Scientist: What is the target, and where does the binder sit on it?

Colleague: It is an NADH-quinone oxidoreductase chain from Bacteroidota, perhaps only one domain of it. The enzyme family passes electrons from NADH to quinone in respiration. The site has a greasy centre, with Val60, Phe62 and Val69 on strands and Phe116 on a helix. On one side are the acids Asp56 and Glu111. On the other, a loop runs from Tyr130 through Pro138 and Leu139 to Lys141, with Asp145 on the helix beyond.

Scientist: Here are the two chains we start from.

Target: MLNRQELTDIIRAIEPEAQFPEGTQLIEVVVPSEKLFALVEKLKSEPTTAFDYLVDETAVDFLTHMTMVYHLDSTKYRHLIVLKTMLTDRETPAIDSLTSLYPTAEFFEREVFDLFGIRFNNHPNLKRLYMEDDYGYPLRKDFRDEINIIER

Starting binder: GEEEKARVAKEILEIAKEEAKKGSKNSLKKFIRKAKELLDENGIDDDALLVAKAKAFISDKNPRGALYVVRAFLSDKEAEAVKEVLEAR

The two are predicted to dock like this:
Amino acid sequence: MLNRQELTDIIRAIEPEAQFPEGTQLIEVVVPSEKLFALVEKLKSEPTTAFDYLVDETAVDFLTHMTMVYHLDSTKYRHLIVLKTMLTDRETPAIDSLTSLYPTAEFFEREVFDLFGIRFNNHPNLKRLYMEDDYGYPLRKDFRDEINIIER
Amino acid sequence: GEEEKARVAKEILEIAKEEAKKGSKNSLKKFIRKAKELLDENGIDDDALLVAKAKAFISDKNPRGALYVVRAFLSDKEAEAVKEVLEAR
């Protein structure tokens, strides 16, 4: 099985622009958003990494940018990593969908779209999941809920 | 500090459990509002914690599965606090 250094070296060889923040519980990999799909595709298909399990796909809004966060694991090797990428366009934030690589991405990406307003290129059915069409994106950092919430 | 964030992480998850029990159509909206208020009250400008807890709230009925969702956002103390809530009887 690959140790932390070996896995980092493989990832860096695939994507030379990858950065690896220090002092993290899990290996964190930060890449340019336009490089994310190609990196994930290779990490899934490469037998020594075999990242066949998208554990989760979500985002965080820091106001100056939004960060996409992906948890990838291998059911064979159990070497969970975190991939991150920054989206700096708050007006039309977008990134390539992972639905062609992981069927579970379909649900995660609808969730992120619904809560953050991030769009996913080539997603087969990108629709809101929880919120009404006229509701804002409640996990954006600057969102304030001023719509009446019906009490039970 | 880290101790404060761990305590707040526990409180946010307790709010999530309470809102989920109510069965309200608007439970997610209420949870997000309350969680944001709690972070503001404690001077915590760390929306990663909010996202992790909202994701846990809206994931399936298995709170233990939510731990994978929050790992990227949590310090060791925050992770332990969340684990305590998820394993409490």

Colleague: The binder is an 89-residue minibinder. Its helix 2 covers the loop, helix 3 crosses the middle, and helix 4 lies along the strands. Bear in mind that the structures and the effects on binding are all a prediction model's output: presumably sensible guesses, but not measurements.

Scientist: First round, on helix 2 and a nearby loop. What consequence does Ile32Tyr/Leu74Gln have for the predicted binding of the binder to the target?

Colleague: Binding is predicted to become much weaker, so the starting design remains the working design. Ile32 lies against the target's Pro138 and Leu139, while Leu74 has no steady contact. The model can't place the variant reliably, so there are no new contacts to read. Perhaps the bulkier, more polar tyrosine suits that greasy spot poorly, but the two edits can't be separated.

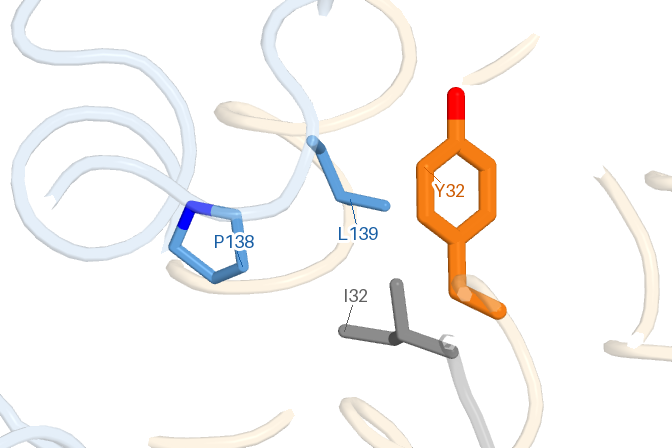
Close-up of Ile32Tyr laid onto the earlier pose, with the old side chain gray, the new one orange, and target residues Pro138 and Leu139 blue. Each close-up shows one of several predicted models, with close polar atoms joined by dashes; a bond that most other predictions lack is treated as absent in the text.

Scientist: Next round: Ile32Lys/Ile58Thr. I'd welcome your opinion on whether it pushes the predicted affinity up or down.

Colleague: Down, and by a lot; the working design stays. Ile58, on helix 3, rests against the target's Glu111 and Tyr130. Here too the variant's pose is unreliable. Both edits swap a greasy side chain for a polar one, a plausible cost at a buried contact, though nothing shows which matters more.

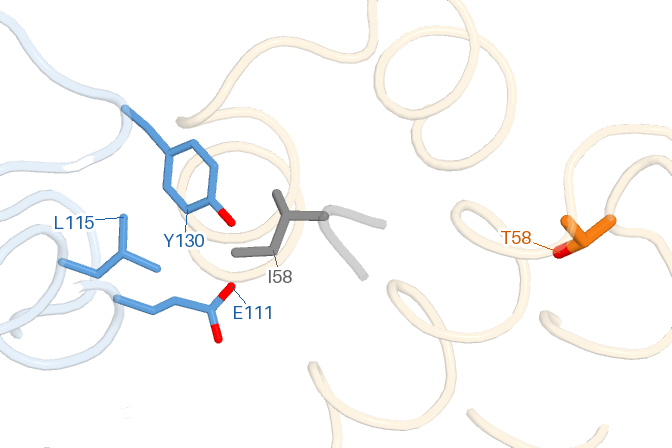
Close-up of Ile58Thr laid onto the earlier pose, with target residues Glu111, Leu115 and Tyr130.

Scientist: Tighter or looser predicted binding after Ile32His/Ile58Arg?

Colleague: Much looser, by the prediction, and the working design is unchanged. The same two isoleucines are replaced, again by polar groups, and again the model settles on no trustworthy pose. The likely reason is the same loss of greasy surface, still without a way to divide the blame.

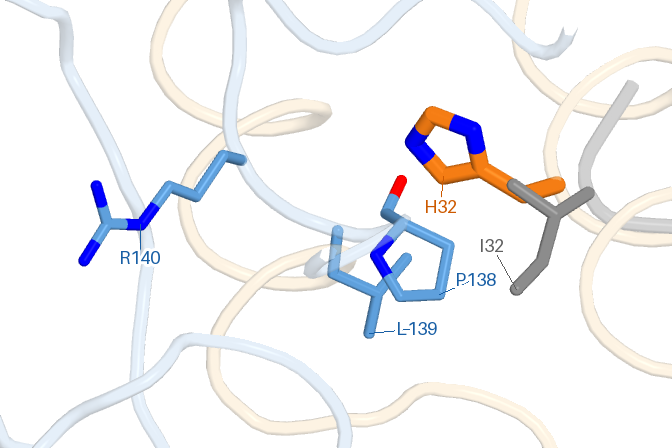
Close-up of Ile32His laid onto the earlier pose, with target residues Pro138, Leu139 and Arg140.

Scientist: Now a single edit on helix 3, Lys53Tyr. Would the variant outcompete the working design for the target?

Colleague: Yes, plausibly it would, and by a wide margin in the prediction. It becomes the working design. Yet residue 53 has no steady target contact either before or after. The changes are elsewhere: the binder's Lys61 now lies against Phe107, Asn62 hydrogen-bonds to Asp56, and Tyr68 gains Asp56 but loses Leu80. These shifts don't explain so large a gain.

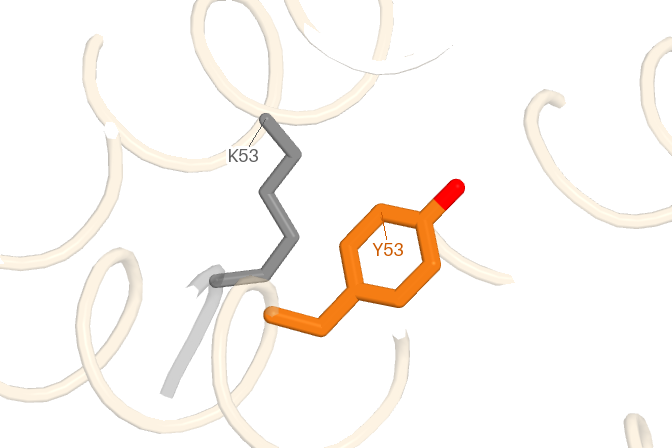
Close-up of Lys53Tyr, where no target residue is close enough to be drawn.

Scientist: Tell me whether the Ile32Leu/Lys55Arg variant gains or loses predicted affinity for the target.

Colleague: It loses a great deal of predicted affinity, so Lys53Tyr alone stays in the working design. Lys55, on helix 3, forms salt bridges with the target's Asp56 and Glu111 and lies along Thr58. Arginine keeps the positive charge and leucine keeps the greasiness, so simple chemistry doesn't account for this. The pose is unreliable too, which leaves the cause open.

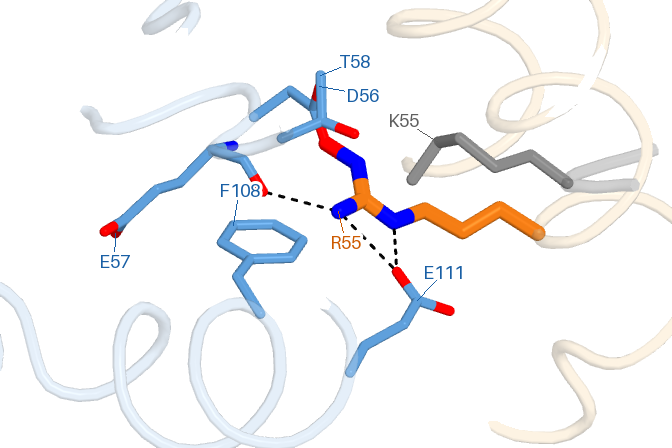
Close-up of Lys55Arg, with target residues Asp56, Glu57, Thr58, Phe108 and Glu111.

Scientist: Up, down, or flat: predicted binding after Lys36Arg/Gly65Pro?

Colleague: Up, and both edits carry forward. On helix 2, Lys36 hydrogen-bonds to the backbone of the target's Arg140 and Phe143; Arg36 reaches the backbone of Pro138 instead. Gly65, at helix 4, only grazes Asp56, and Pro65 has no steady contact. The new contacts of Lys61 and Asn62 vanish as well. Contacts alone don't explain the gain, nor say which edit earns it.

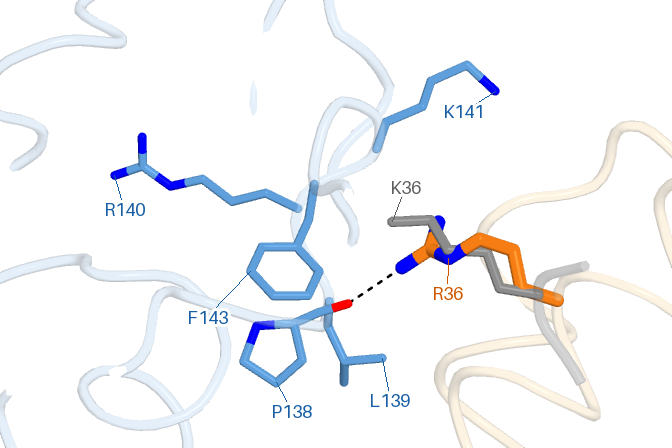
Close-up of Lys36Arg, with target residues Pro138, Leu139, Arg140, Lys141 and Phe143.

Scientist: Over to helix 4. What does Tyr68Glu/Ala72Met do to the predicted binding?

Colleague: It makes binding much weaker in the prediction, and the working design stands. Tyr68 lies against the target's Val55, Asp56 and His71; Glu68 keeps only a faint touch on Val55. Ala72 gives up its backbone hydrogen bond to Lys84, and Met72 leans on His71 instead. The neighbouring Phe73 loses Phe62, Thr67 and Lys84. A negative charge near Asp56 is probably unwelcome, though Met72 may share the blame.

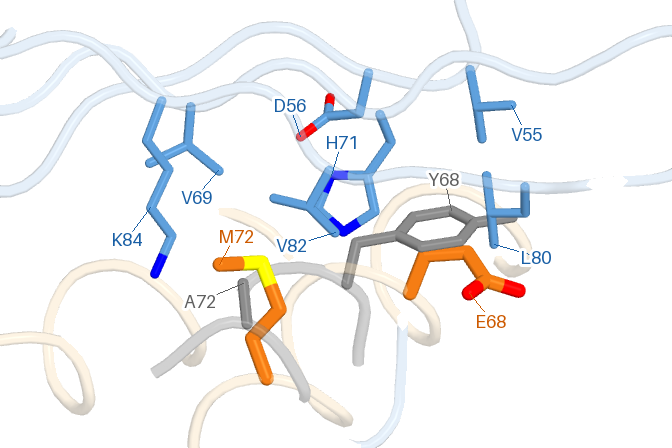
Close-up of Tyr68Glu and Ala72Met, with target residues Val55, Asp56, Val69, His71, Leu80, Val82 and Lys84.

Scientist: Does Ala20Arg/Ala54Val push the predicted affinity up or down?

Colleague: Up, and both edits join the working design. On helix 3, Ala54 touches the target's Leu139, and Val54 still does. Residue 20, on helix 1, has no steady contact in either form. Arg36 regains the backbone of Arg140, while Lys55 loses Thr58. Valine offers Leu139 more greasy surface, which may help, but Arg20 can't be ruled out as a contributor.

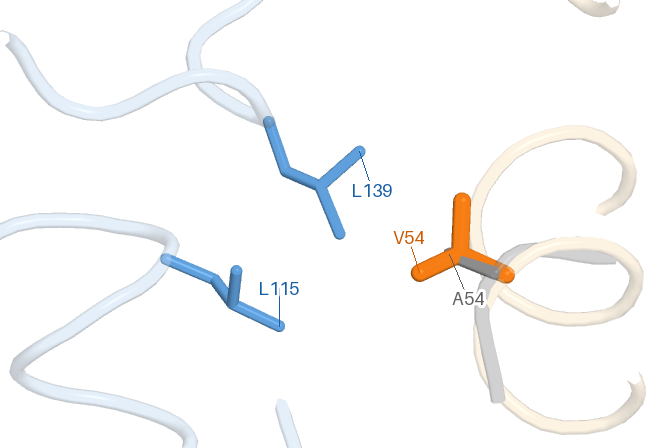
Close-up of Ala54Val, with target residues Leu115 and Leu139.

Scientist: Tighter or looser predicted binding after Arg33Leu/Ala48Val?

Colleague: Neither, really; the two are predicted to bind about equally, and the working design is kept. Arg33, on helix 2, has a salt bridge with the target's Asp145; Leu33 touches that residue without the charge pairing. On helix 3, Ala48 sits against Val60, whereas Val48 meets Phe62, and Asp47 loses its own contact there. A loss and a gain may be cancelling, but the pair can't show it.

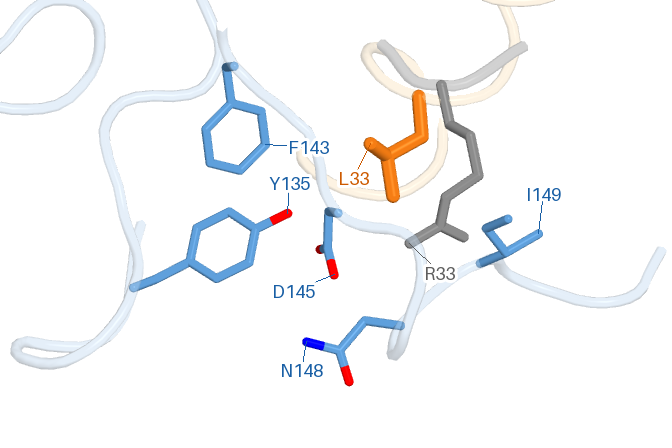
Close-up of Arg33Leu, with target residues Tyr135, Phe143, Asp145, Asn148 and Ile149.

Scientist: Would the Ala48Leu/Phe73Leu variant outcompete the working design?

Colleague: No, plausibly it would lose, and badly, so nothing carries forward. Phe73 fills the greasy centre of the site, touching Val60, Phe62, Thr67, Val69 and Lys84. Leu73 keeps only light contact with Val60 and Lys84. Leu48 adds Phe62 to Val60, but Val51 loses Phe116. Leucine is smaller than phenylalanine and has no ring, which probably hurts here, although Leu48 may contribute.

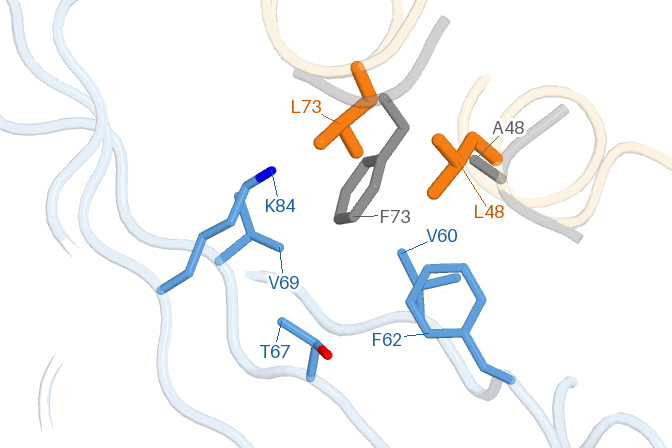
Close-up of Phe73Leu and Ala48Leu, with target residues Val60, Phe62, Thr67, Val69 and Lys84.

Scientist: And Arg36Gln/Tyr68Ser: does that variant gain or lose predicted affinity?

Colleague: It loses affinity in the prediction, and the working design holds. Arg36 has been hydrogen-bonding to the backbone of Pro138 and Arg140; Gln36 makes no steady contact. Ser68 keeps Asp56 and His71 but loses Val55. Both new side chains are smaller and probably cover less of the target, with no telling which counts more.

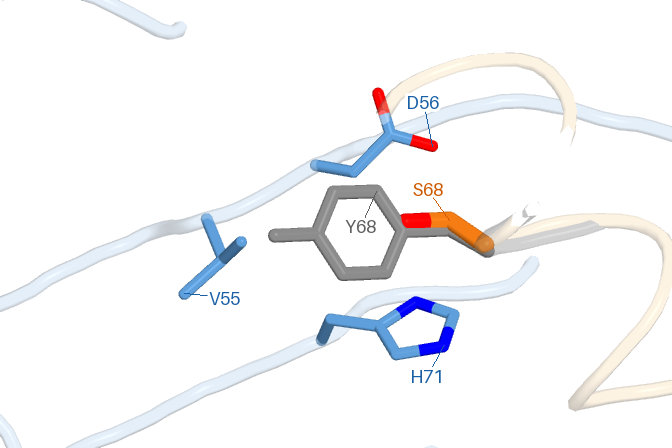
Close-up of Tyr68Ser, with target residues Val55, Asp56 and His71.

Scientist: Up, down, or flat: predicted binding after Ala48Met/Phe73Asn?

Colleague: Down, steeply, so the working design stays put. Met48 still rests on Val60. Asn73 swaps all of Phe73's greasy contacts for one hydrogen bond to Lys84. A small polar group in a greasy centre is the likelier problem, though Met48 isn't tested alone.

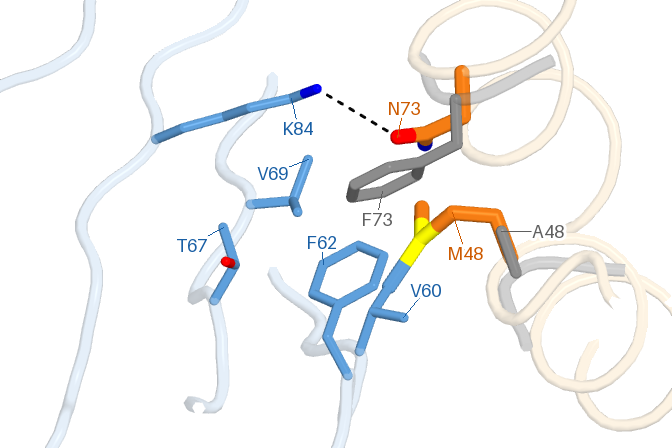
Close-up of Phe73Asn and Ala48Met, with target residues Val60, Phe62, Thr67, Val69 and Lys84.

Scientist: What consequence does Tyr68Gln/Phe73Tyr have for predicted binding?

Colleague: Binding is predicted to become weaker, and neither edit is kept. Gln68 holds on to His71, with hydrogen bonds, but loses Val55 and Asp56. Tyr73 keeps most of phenylalanine's contacts and misses only Thr67. Arg33's salt bridge with Asp145 also goes. Losing the aromatic ring at 68 may matter, as may the added hydroxyl at 73.

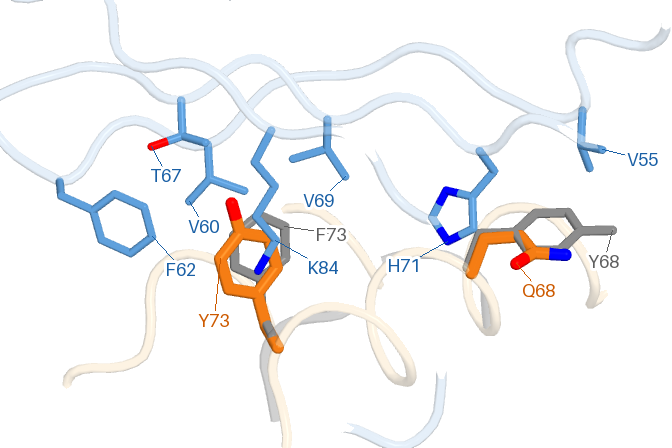
Close-up of Phe73Tyr and Tyr68Gln, with target residues Val55, Val60, Phe62, Thr67, Val69, His71 and Lys84.

Scientist: A single edit again, Val69Asn on helix 4. Is the predicted affinity pushed up or down?

Colleague: Down, by a large amount, and the working design is unchanged. Val69 only brushes the target's Thr58. Asn69 appears to gain, lying against Asp56 with a backbone hydrogen bond to His71, while Phe73 loses Thr67. The contact list doesn't explain the drop, but this time the edit alone is responsible.

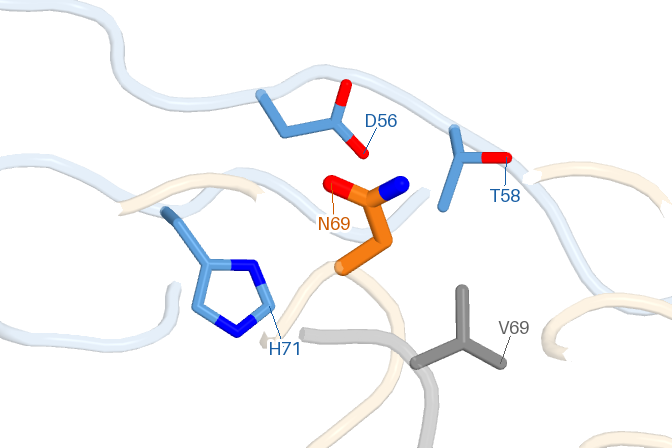
Close-up of Val69Asn, with target residues Asp56, Thr58 and His71.

Scientist: Tighter or looser predicted binding after Asp45Glu/Ala48Gln?

Colleague: Looser, by the prediction, so the working design stays. Asp45, in the loop before helix 3, has a salt bridge with the target's Lys141. Glu45 has the same charge but is longer, and it makes no steady contact. Gln48 still touches Val60. The lost salt bridge is a reasonable suspect, with Gln48 not excluded.

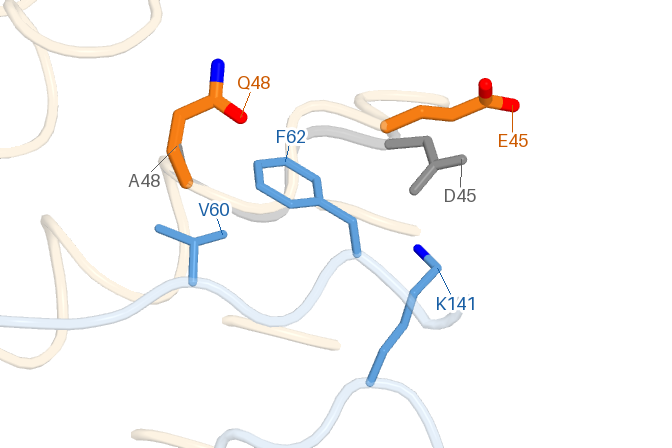
Close-up of Asp45Glu and Ala48Gln, with target residues Val60, Phe62 and Lys141.

Scientist: Where does that leave the working design?

Colleague: The best overall carries Ala20Arg, Lys36Arg, Lys53Tyr, Ala54Val and Gly65Pro, and is predicted to bind far better than the start.

Final binder: GEEEKARVAKEILEIAKEERKKGSKNSLKKFIRKARELLDENGIDDDALLVAYVKAFISDKNPRPALYVVRAFLSDKEAEAVKEVLEAR

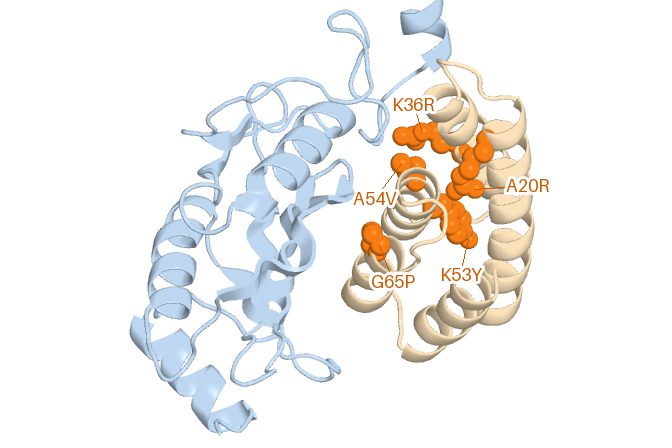
The whole final complex, with the target pale blue, the binder pale orange, and side chains that differ from the start as orange spheres.

Scientist: So what does this target want from a binder?

Colleague: The predictions favor a large aromatic at 73, filling the centre around Val60, Phe62 and Val69. Phenylalanine beats leucine, asparagine and tyrosine there, though each came with a second edit. They also favor tyrosine at 68, beside Val55, Asp56 and His71, over glutamate, serine or glutamine, with the same caveat. Valine at 69 has the clearest support, since asparagine fails there on its own.

Scientist: And the loop side?

Colleague: Keep isoleucine at 32, against Pro138 and Leu139; every replacement does badly, even leucine, but always alongside another edit. Isoleucine at 58 and lysine at 55 look worth keeping on thinner evidence. Arginine at 36 suits the loop's backbone, and aspartate at 45 suits Lys141, again from paired edits. Position 33 seems more forgiving.

Scientist: What should be avoided?

Colleague: Polar groups in the greasy centre, and acids beside Asp56. Don't judge by contacts alone, either: Lys53Tyr brings a large predicted gain without touching the target, and Val69Asn adds contacts yet is predicted to bind far worse.